Q: The target is a DUF6522 family protein from Roseobacteraceae, possibly just one domain of it: MKLSLANGQVTVDGADLAPLLAMEPDGLRRKMRDGDVRILSETGEGDDAGRQRVTFWTKQWRVRLTCDAEGVVVKQSRARIGP

The starting antibody Fv, numbered sequentially along each chain, is: VH: EVQLVESGGGLIQPGGSLRLSCAASGLTVSISDMSWVRQAPGKGLEWVSVILRSGQTDYADSVKGRFTISRDNSKNTLYLQMNSLRAEDTAVYYCARSGINSTSWGQGTLVTVSS VL: DIQMTQSPSSLSASVGDRVTITCQASQDIVDYLNWYQQKPGKAPKLLIYDADNLRTGVPSRFSGSGSGTDFTFTISSLQPEDIATYYCQQSVGLIETFGQGTRLEIK

Computed backbone of the complex, before any changes:
């Protein structure tokens, strides 16, 4: 998986993200539009220099993706956080 | 080098209002996820609020409806508007930015809510 | 909210002792747990991120381990400058809650 990096922004293709959040792409688009998906972006320093990390939350899931300076995902995790 | 400098603390009566500022340098507030964390005298750390790069915000239950986090990207400054202050809001307030392997903290500003 | 339970609340140990502090999350947080050190009058300082990664410049006597819900912070040989309060913090949720803290003193 490769993330899009532009102007300090990390974006994830909705078709890649939706299954990780256990939903369909159309459902994800609606939740994103309604502000029902929370997003955290982080940058790395030191040994993690050049890396970026993005976290997505819904009521049920947290998905975290870490990528290198080229946007290639180097770590991916998913945790269930609600019913 | 990242520096976060909080200001705006002071002594205020219960029911009063106060606005805290966090001036940032060495990082860009508009593309950072920024938080306020407080510590009552002799007590532990309590997360208060966060503003995400997207503009989304969240608050601890103890301050919901009374506190508002915001930012001014042109001044590279984070704010915490505190209304309807109570004695239990007495604390040192820190602003913070999280990174993958680092967290930047200011030195804190003291808010005392007392009659 | 994810609750973090830290143990013990306070601890006294001698220089050279091995010190262990534990932290338990109310739900699975994978490895997204940080450890902070706070000395009196100072802002907290990050020592360990993502359960077991030592931040650059932090002495190697500090270490962390664990995943899921149970995490351990260890000082292999306690030094006088390690007098502080230590906090765990989960970073899996938007609300990044802290443990209650462990006050470490030297005998």
């Amino acid at each position: 998986m490769k993330l899009s990096l532009a102007n300090g922004q990390v974006t994830v293709d909705g078709a890649d993200l939706a299954p990780l959040l256990a939903m369909e792409p159309d459902g994800l688009r609606r939740k994103m539009r309604d502000g029902d998906v929370r997003i955290l972006s982080e940058t790395g320093e030191g040994d993690d220099a050049g890396r970026q990390r993005v976290t997505f939350w819904t009521k049920q899931w947290r998905v975290r993706l870490t990528c290198d300076a080229e946007g290639v995902v180097v770590k991916q995790s998913r945790a269930r956080i609600g019913p | 080098e990242v520096q976060l400098v909080e200001s705006g603390g002071g002594l205020i009566q219960p029911g009063g209002s106060l606005r805290l500022s966090c001036a940032a340098s060495g990082l860009t507030v508009s593309i950072s996820d920024m938080s306020w964390v407080r510590q009552a005298p002799g007590k532990g750390l309590e997360w208060v609020s966060v503003i995400l790069r997207s503009g989304q915000t969240d608050y601890a239950d103890s301050v919901k409806g009374r506190f508002t986090i915001s930012r001014d990207n042109s001044k590279n400054t984070l704010y915490l508007q505190m209304n309807s202050l109570r004695a239990e809001d007495t604390a040192v307030y820190y602003c913070a930015r999280s990174g993958i392997n680092s967290t930047s903290w200011g030195q804190g500003t003291l808010v005392t809510v007392s009659s | 909210d994810i609750q973090m339970t830290q143990s013990p609340s306070s601890l006294s140990a001698s220089v050279g002792d091995r010190v262990t502090i534990t932290c338990q999350a109310s739900q699975d947080i994978v490895d997204y747990l940080n450890w902070y050190q706070q000395k009196p009058g100072k802002a907290p300082k990050l020592l360990i991120y993502d359960a077991d990664n030592l931040r650059t410049g932090v002495p190697s006597r500090f270490s962390g381990s664990g995943s899921g819900t149970d995490f351990t912070f260890t000082i292999s040989s306690l030094q006088p400058e390690d007098i502080a309060t230590y906090y765990c913090q989960q970073s899996v949720g938007l609300i990044e809650t802290f443990g209650q803290g462990t006050r470490l003193e030297i005998k």

A: All structures and binding effects here are computed estimates that only experiments could confirm.

Q: Evaluate heavy R53S in CDR-H2: is the predicted binder better, worse or equivalent?

A: Worse. Neither the starting design nor this mutant docks reliably, so no contact explains the drop.

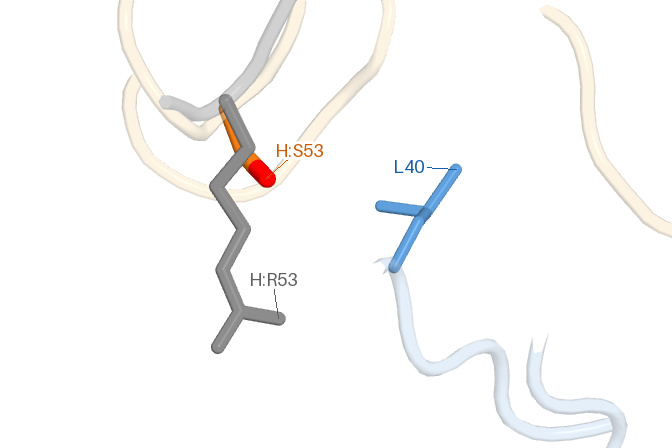
Heavy R53S near target L40, with the old binder overlaid on the new pose, the old side chain gray, the new orange and target residues blue. Throughout, dashed lines are the polar contacts of just the one model drawn; the description keeps to bonds found in a majority of the models.

Q: Are light V30L and D31F together bad news for predicted binding?

A: Yes, it suffers. CDR-L1 gains hydrophobic bulk and loses a negative charge, but the pose stays uncertain and neither mutation can be singled out.

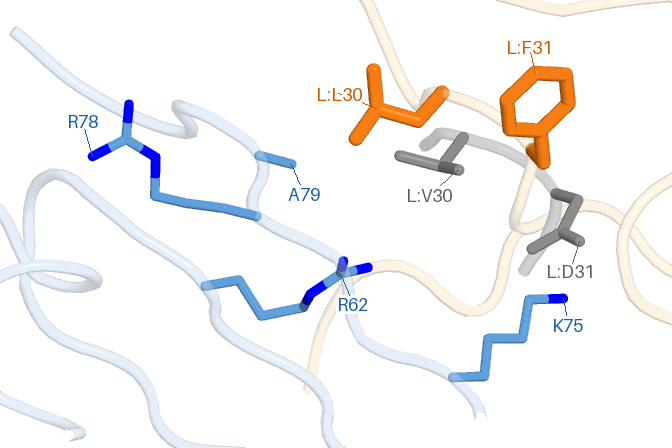
Light V30L and D31F with target R62, K75, R78 and A79.

Q: Is light D31Q tolerated without loss of predicted affinity?

A: No, some is lost. Both mutants at this position remove the aspartate, so its charge may matter, though there is no dependable pose to show how.

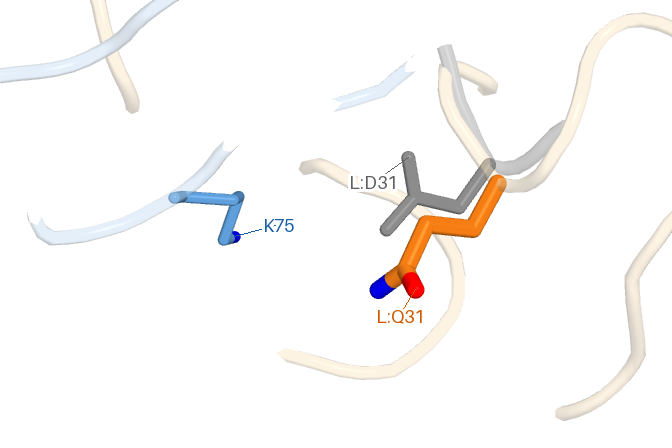
Light D31Q with target K75.

Q: Describe the change in predicted affinity from light L94R.

A: It falls. A hydrophobic CDR-L3 side chain becomes positively charged, and with docking unresolved, the cause is unclear.

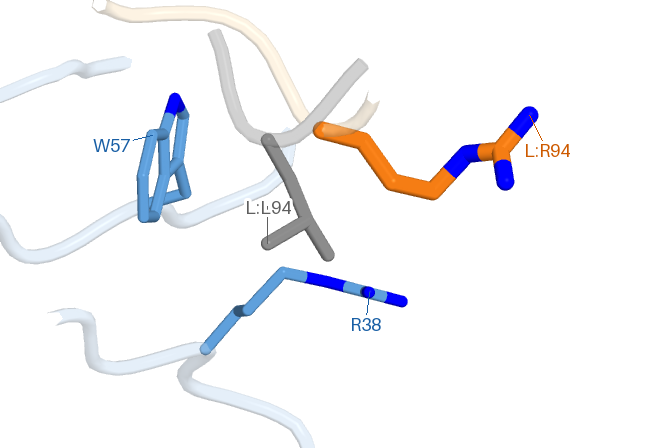
Light L94R with target R38 and W57.

Q: How's modelled binding affected by light Y32V?

A: Negatively. Trading this CDR-L1 aromatic ring for a small branched side chain leaves the pose unsettled, with no contacts to interpret.

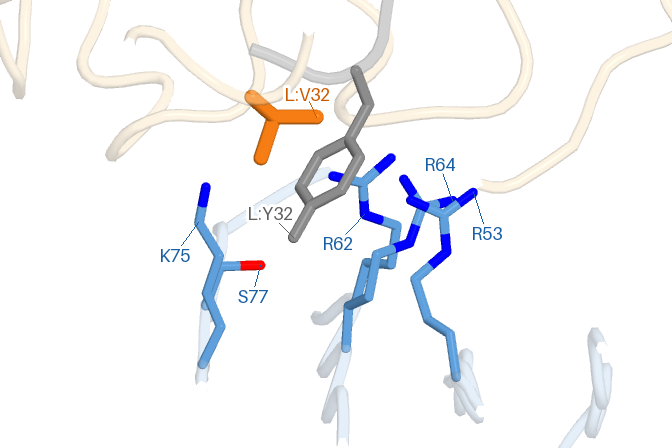
Light Y32V with target R53, R62, R64, K75 and S77.

Q: Evaluate light Y32R: better, worse or equivalent in the predictions?

A: Worse. A long, positive side chain also fails to settle the complex, so the reason remains unknown.

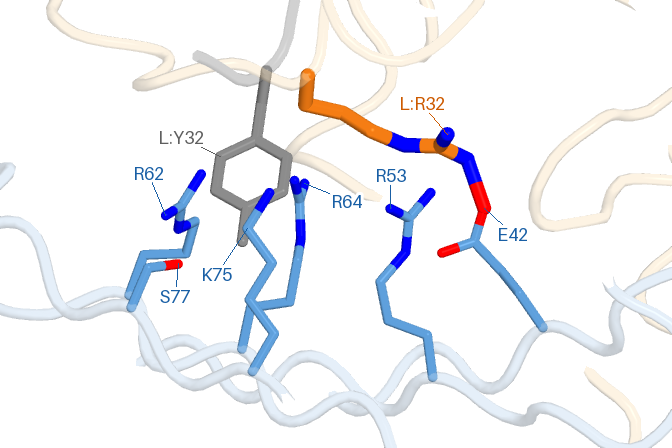
Light Y32R with target E42, R53, R62, R64, K75 and S77.

Q: Is heavy N101V bad news for predicted binding?

A: Yes, it weakens. Valine removes a polar amide from CDR-H3, but neither version yields trustworthy contacts. The starting design is still the incumbent.

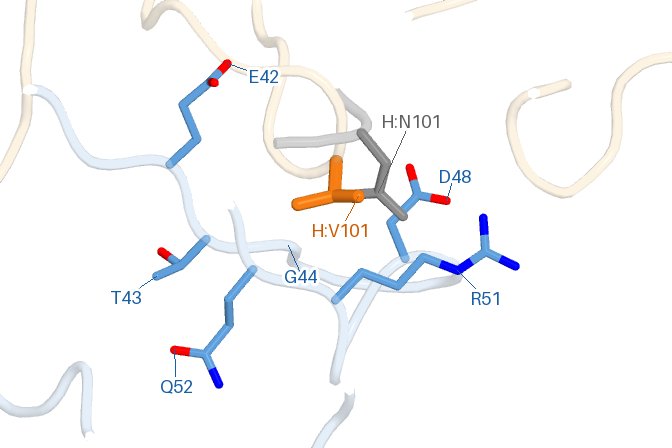
Heavy N101V, with the old binder overlaid on the new pose, near target E42, T43, G44, D48, R51 and Q52.

Q: Is heavy N101D tolerated without loss of predicted affinity?

A: Yes, it even improves, and a credible pose appears. The aspartate rests against target G44, E45 and D48 and hydrogen-bonds to the backbone of E45, D47 and D48. A carboxylate is well suited to accepting bonds from a loop's backbone NH groups, which probably outweighs the nearby negative charge of target D48. This mutant becomes the incumbent.

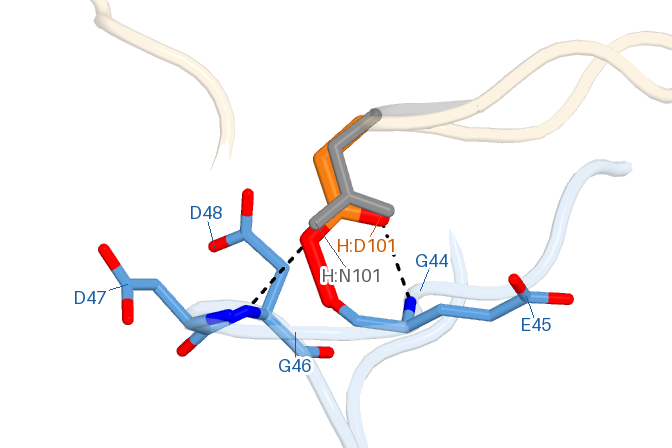
Heavy N101D with target G44, E45, G46, D47 and D48.

Q: Describe the change in predicted affinity from light G93R.

A: It falls sharply. The CDR-L3 glycine only grazes target W57 and R62, and with arginine the pose becomes unreliable. Crowding, or repulsion from target R62, could be responsible.

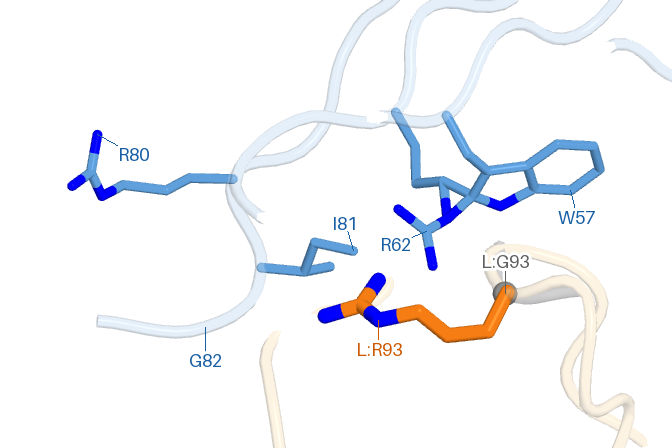
Light G93R, overlaid on the earlier design's pose, with target W57, R62, R80, I81 and G82.

Q: How's modelled binding affected by heavy R53Y with heavy G99Y?

A: Very negatively. In the incumbent, heavy R53 lies against target S41 and hydrogen-bonds to the backbone of G8 and S41, while heavy G99 brushes target E42, T43 and R53. The mutant has no convincing pose. The rings may not fit, but either mutation could be the cause.

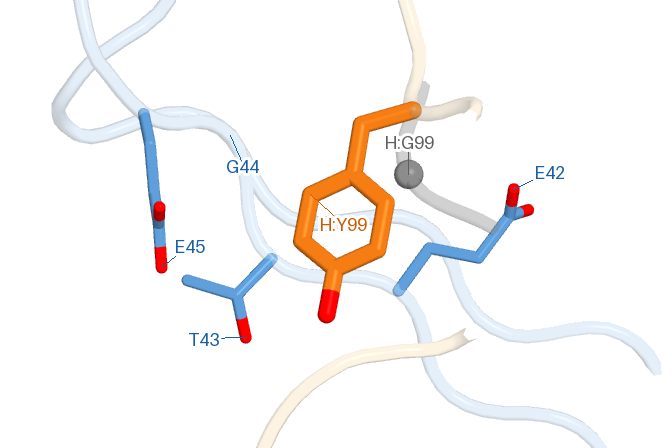
Heavy G99Y with target E42, T43, G44 and E45.

Q: Evaluate heavy G99Q with light L94I: a better, worse or equivalent predicted binder?

A: Much better. Where glycine made little contact, heavy Q99 hydrogen-bonds to target T43, including its backbone, and leans against E45. Light I94 keeps leucine's packing against target R38 and W57. Elsewhere, heavy D101 gains contact with target G46 and escapes the charge of D48, while light Y32 and V92 lose hydrogen bonds. The glutamine's new bonds are a plausible explanation, but neither mutation is tested alone. Both enter the incumbent.

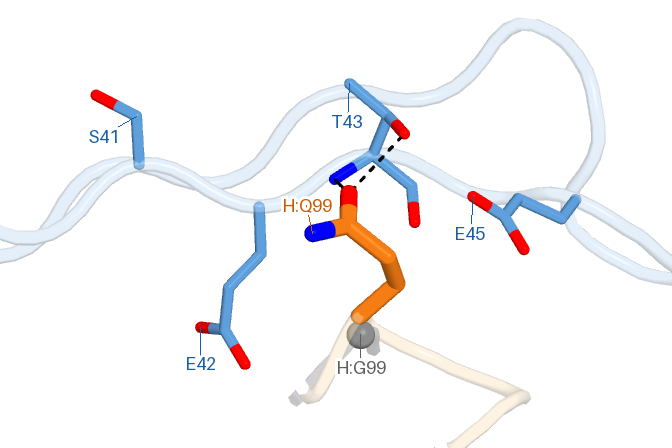
Heavy G99Q with target S41, E42, T43 and E45.

Q: Is light I94E bad news for predicted binding?

A: Yes, it suffers. Glutamate still touches target R38 and W57 and even adds a salt bridge with R38, while light Y32 loses contact with target R53 and K75. Since arginine also fared poorly here, the site seems to prefer a hydrophobic residue to either charge.

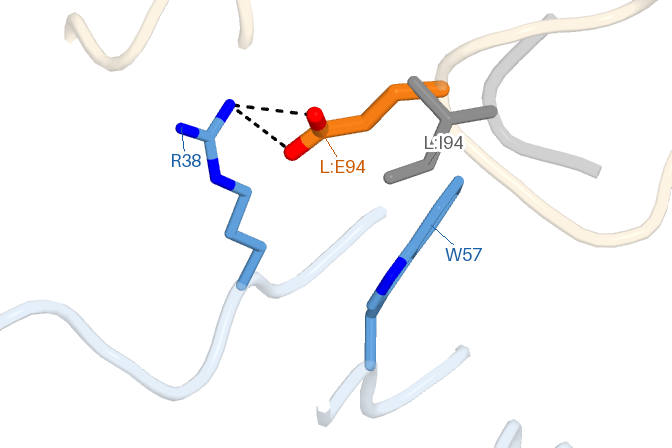
Light I94E with target R38 and W57.

Q: Is heavy D101L tolerated without loss of predicted affinity?

A: No, much is lost, along with any reliable pose. Leucine's side chain cannot replace the aspartate's hydrogen bonds to the backbone of target E45 through D48. Together with the valine and asparagine results, this suggests that the loop favors a carboxylate.

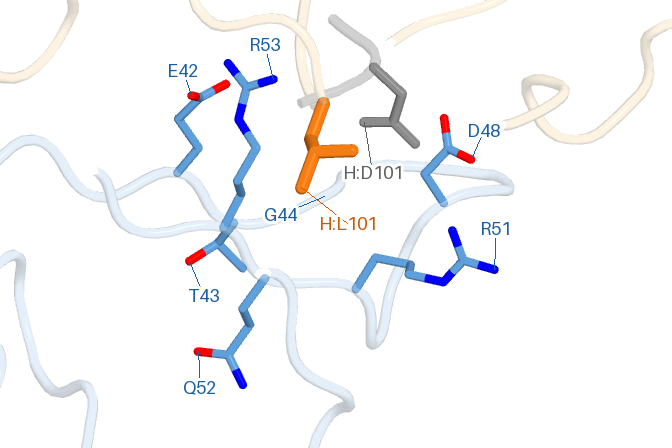
Heavy D101L with target E42, T43, G44, D48, R51, Q52 and R53.

Q: Describe the change in predicted affinity from heavy D58T with heavy S102N.

A: It falls steeply. Heavy D58's salt bridge with target R38 gives way to a hydrogen bond from threonine. Heavy N102 keeps serine's hydrogen bond to target E45 and adds packing, but heavy R97 loses its salt bridge to E45, and heavy Q99 its bond to the target T43 backbone. These losses may explain the drop, though the mutations cannot be separated.

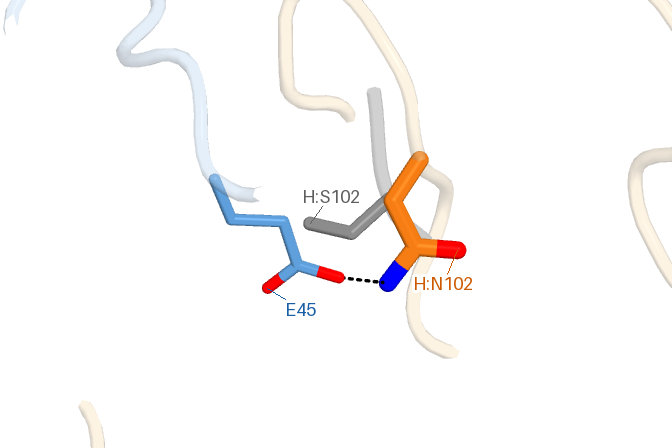
Heavy S102N with target E45.

Q: How's modelled binding affected by light Y32S?

A: Positively. The tyrosine lay against target R53, R64 and K75, whereas serine hydrogen-bonds to target R62. Light Q27 also gains a bond to the target R80 backbone, although heavy D101 is again near the charge of target D48. A small polar residue may suit this basic patch. Size alone seems insufficient, since valine did worse than tyrosine, albeit in the starting design. The mutation joins the incumbent.

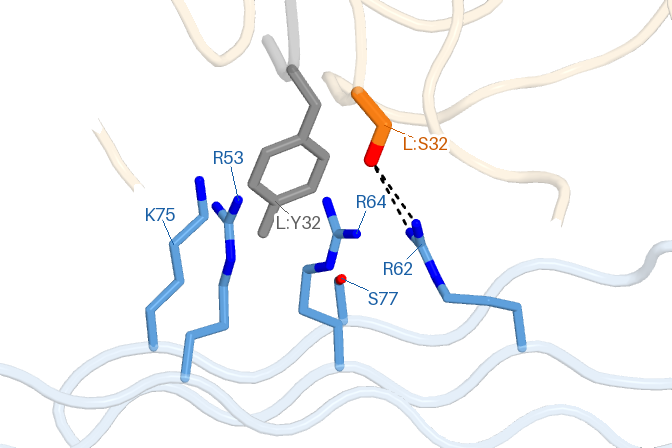
Light Y32S with target R53, R62, R64, K75 and S77.

Q: Evaluate heavy D33N with heavy R53N: better, worse or equivalent in the predictions?

A: About equivalent. Heavy N33 still touches target L40 but loses the aspartate's bond to the S41 backbone. Heavy N53 gives up arginine's contact with target Q9 and bonds to that same S41 backbone. Neighboring CDR-H2 contacts rearrange, and heavy R97 loses its salt bridge with target E45. Gains and losses appear to cancel, so the incumbent stays.

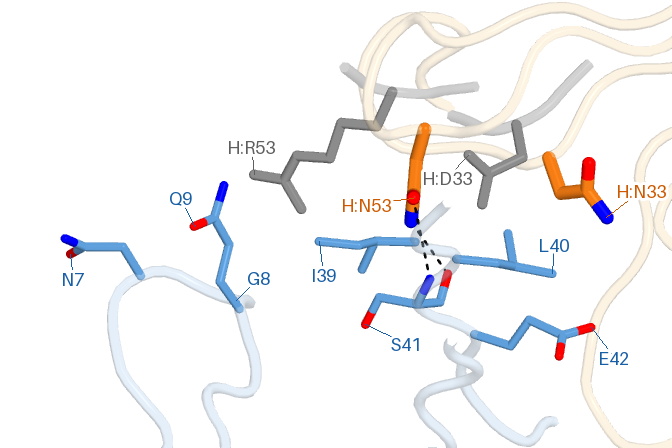
Heavy D33N and R53N with target N7, G8, Q9, I39, L40, S41 and E42.

Q: Is heavy D33N alone bad news for predicted binding?

A: No, it's roughly neutral. Contact with target L40 persists, while the bond to the S41 backbone disappears, as do light S91's bonds to target R64. These bonds seem dispensable, and the incumbent is unchanged.

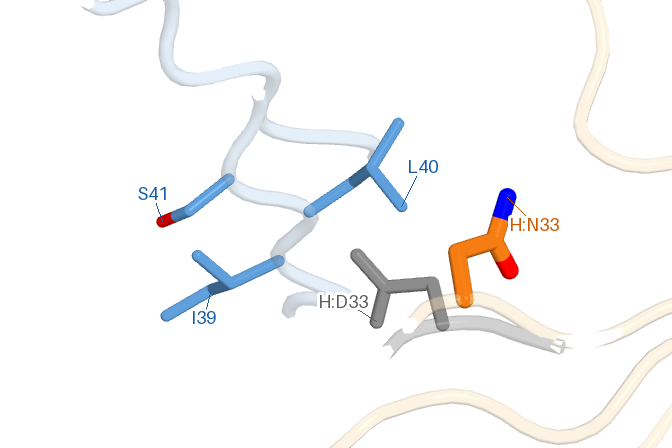
Heavy D33N with target I39, L40 and S41.

Q: Which design is best overall?

A: The one carrying heavy G99Q and N101D with light Y32S and L94I. It has a well-defined modelled interface and is predicted to bind far better than the start: VH: EVQLVESGGGLIQPGGSLRLSCAASGLTVSISDMSWVRQAPGKGLEWVSVILRSGQTDYADSVKGRFTISRDNSKNTLYLQMNSLRAEDTAVYYCARSQIDSTSWGQGTLVTVSS VL: DIQMTQSPSSLSASVGDRVTITCQASQDIVDSLNWYQQKPGKAPKLLIYDADNLRTGVPSRFSGSGSGTDFTFTISSLQPEDIATYYCQQSVGIIETFGQGTRLEIK

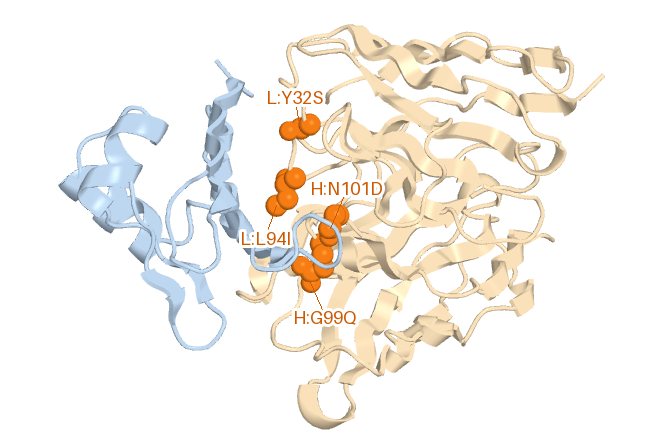
The final complex, with the target pale blue, the binder pale orange and side chains that differ from the start as orange spheres.

Q: What does this target want from a binder?

A: The predictions favor a CDR-H3 that grips the target's T43 to D48 stretch. The clearest preference is aspartate at heavy 101, bonding to the loop backbone. Beside it, heavy Q99 bonds to target T43, heavy I100 supplies broad packing, and heavy R97 and S102 engage target E45.

The target's basic residues pair with acidic partners: R38 with heavy D58, R53 with light D50, and K75 with light D31. Yet a salt bridge is no guarantee of improvement, and light 94 does best as a hydrophobic residue against target R38 and W57. Light 32 favors a small, polar serine near target R62, while heavy 33 accepts aspartate or asparagine.

The predictions argue against valine or leucine at heavy 101, arginine at light 32 or 93, either charge at light 94, and replacing light D31. They also disfavor heavy R53Y with G99Y, and heavy D58T with S102N, though only as pairs.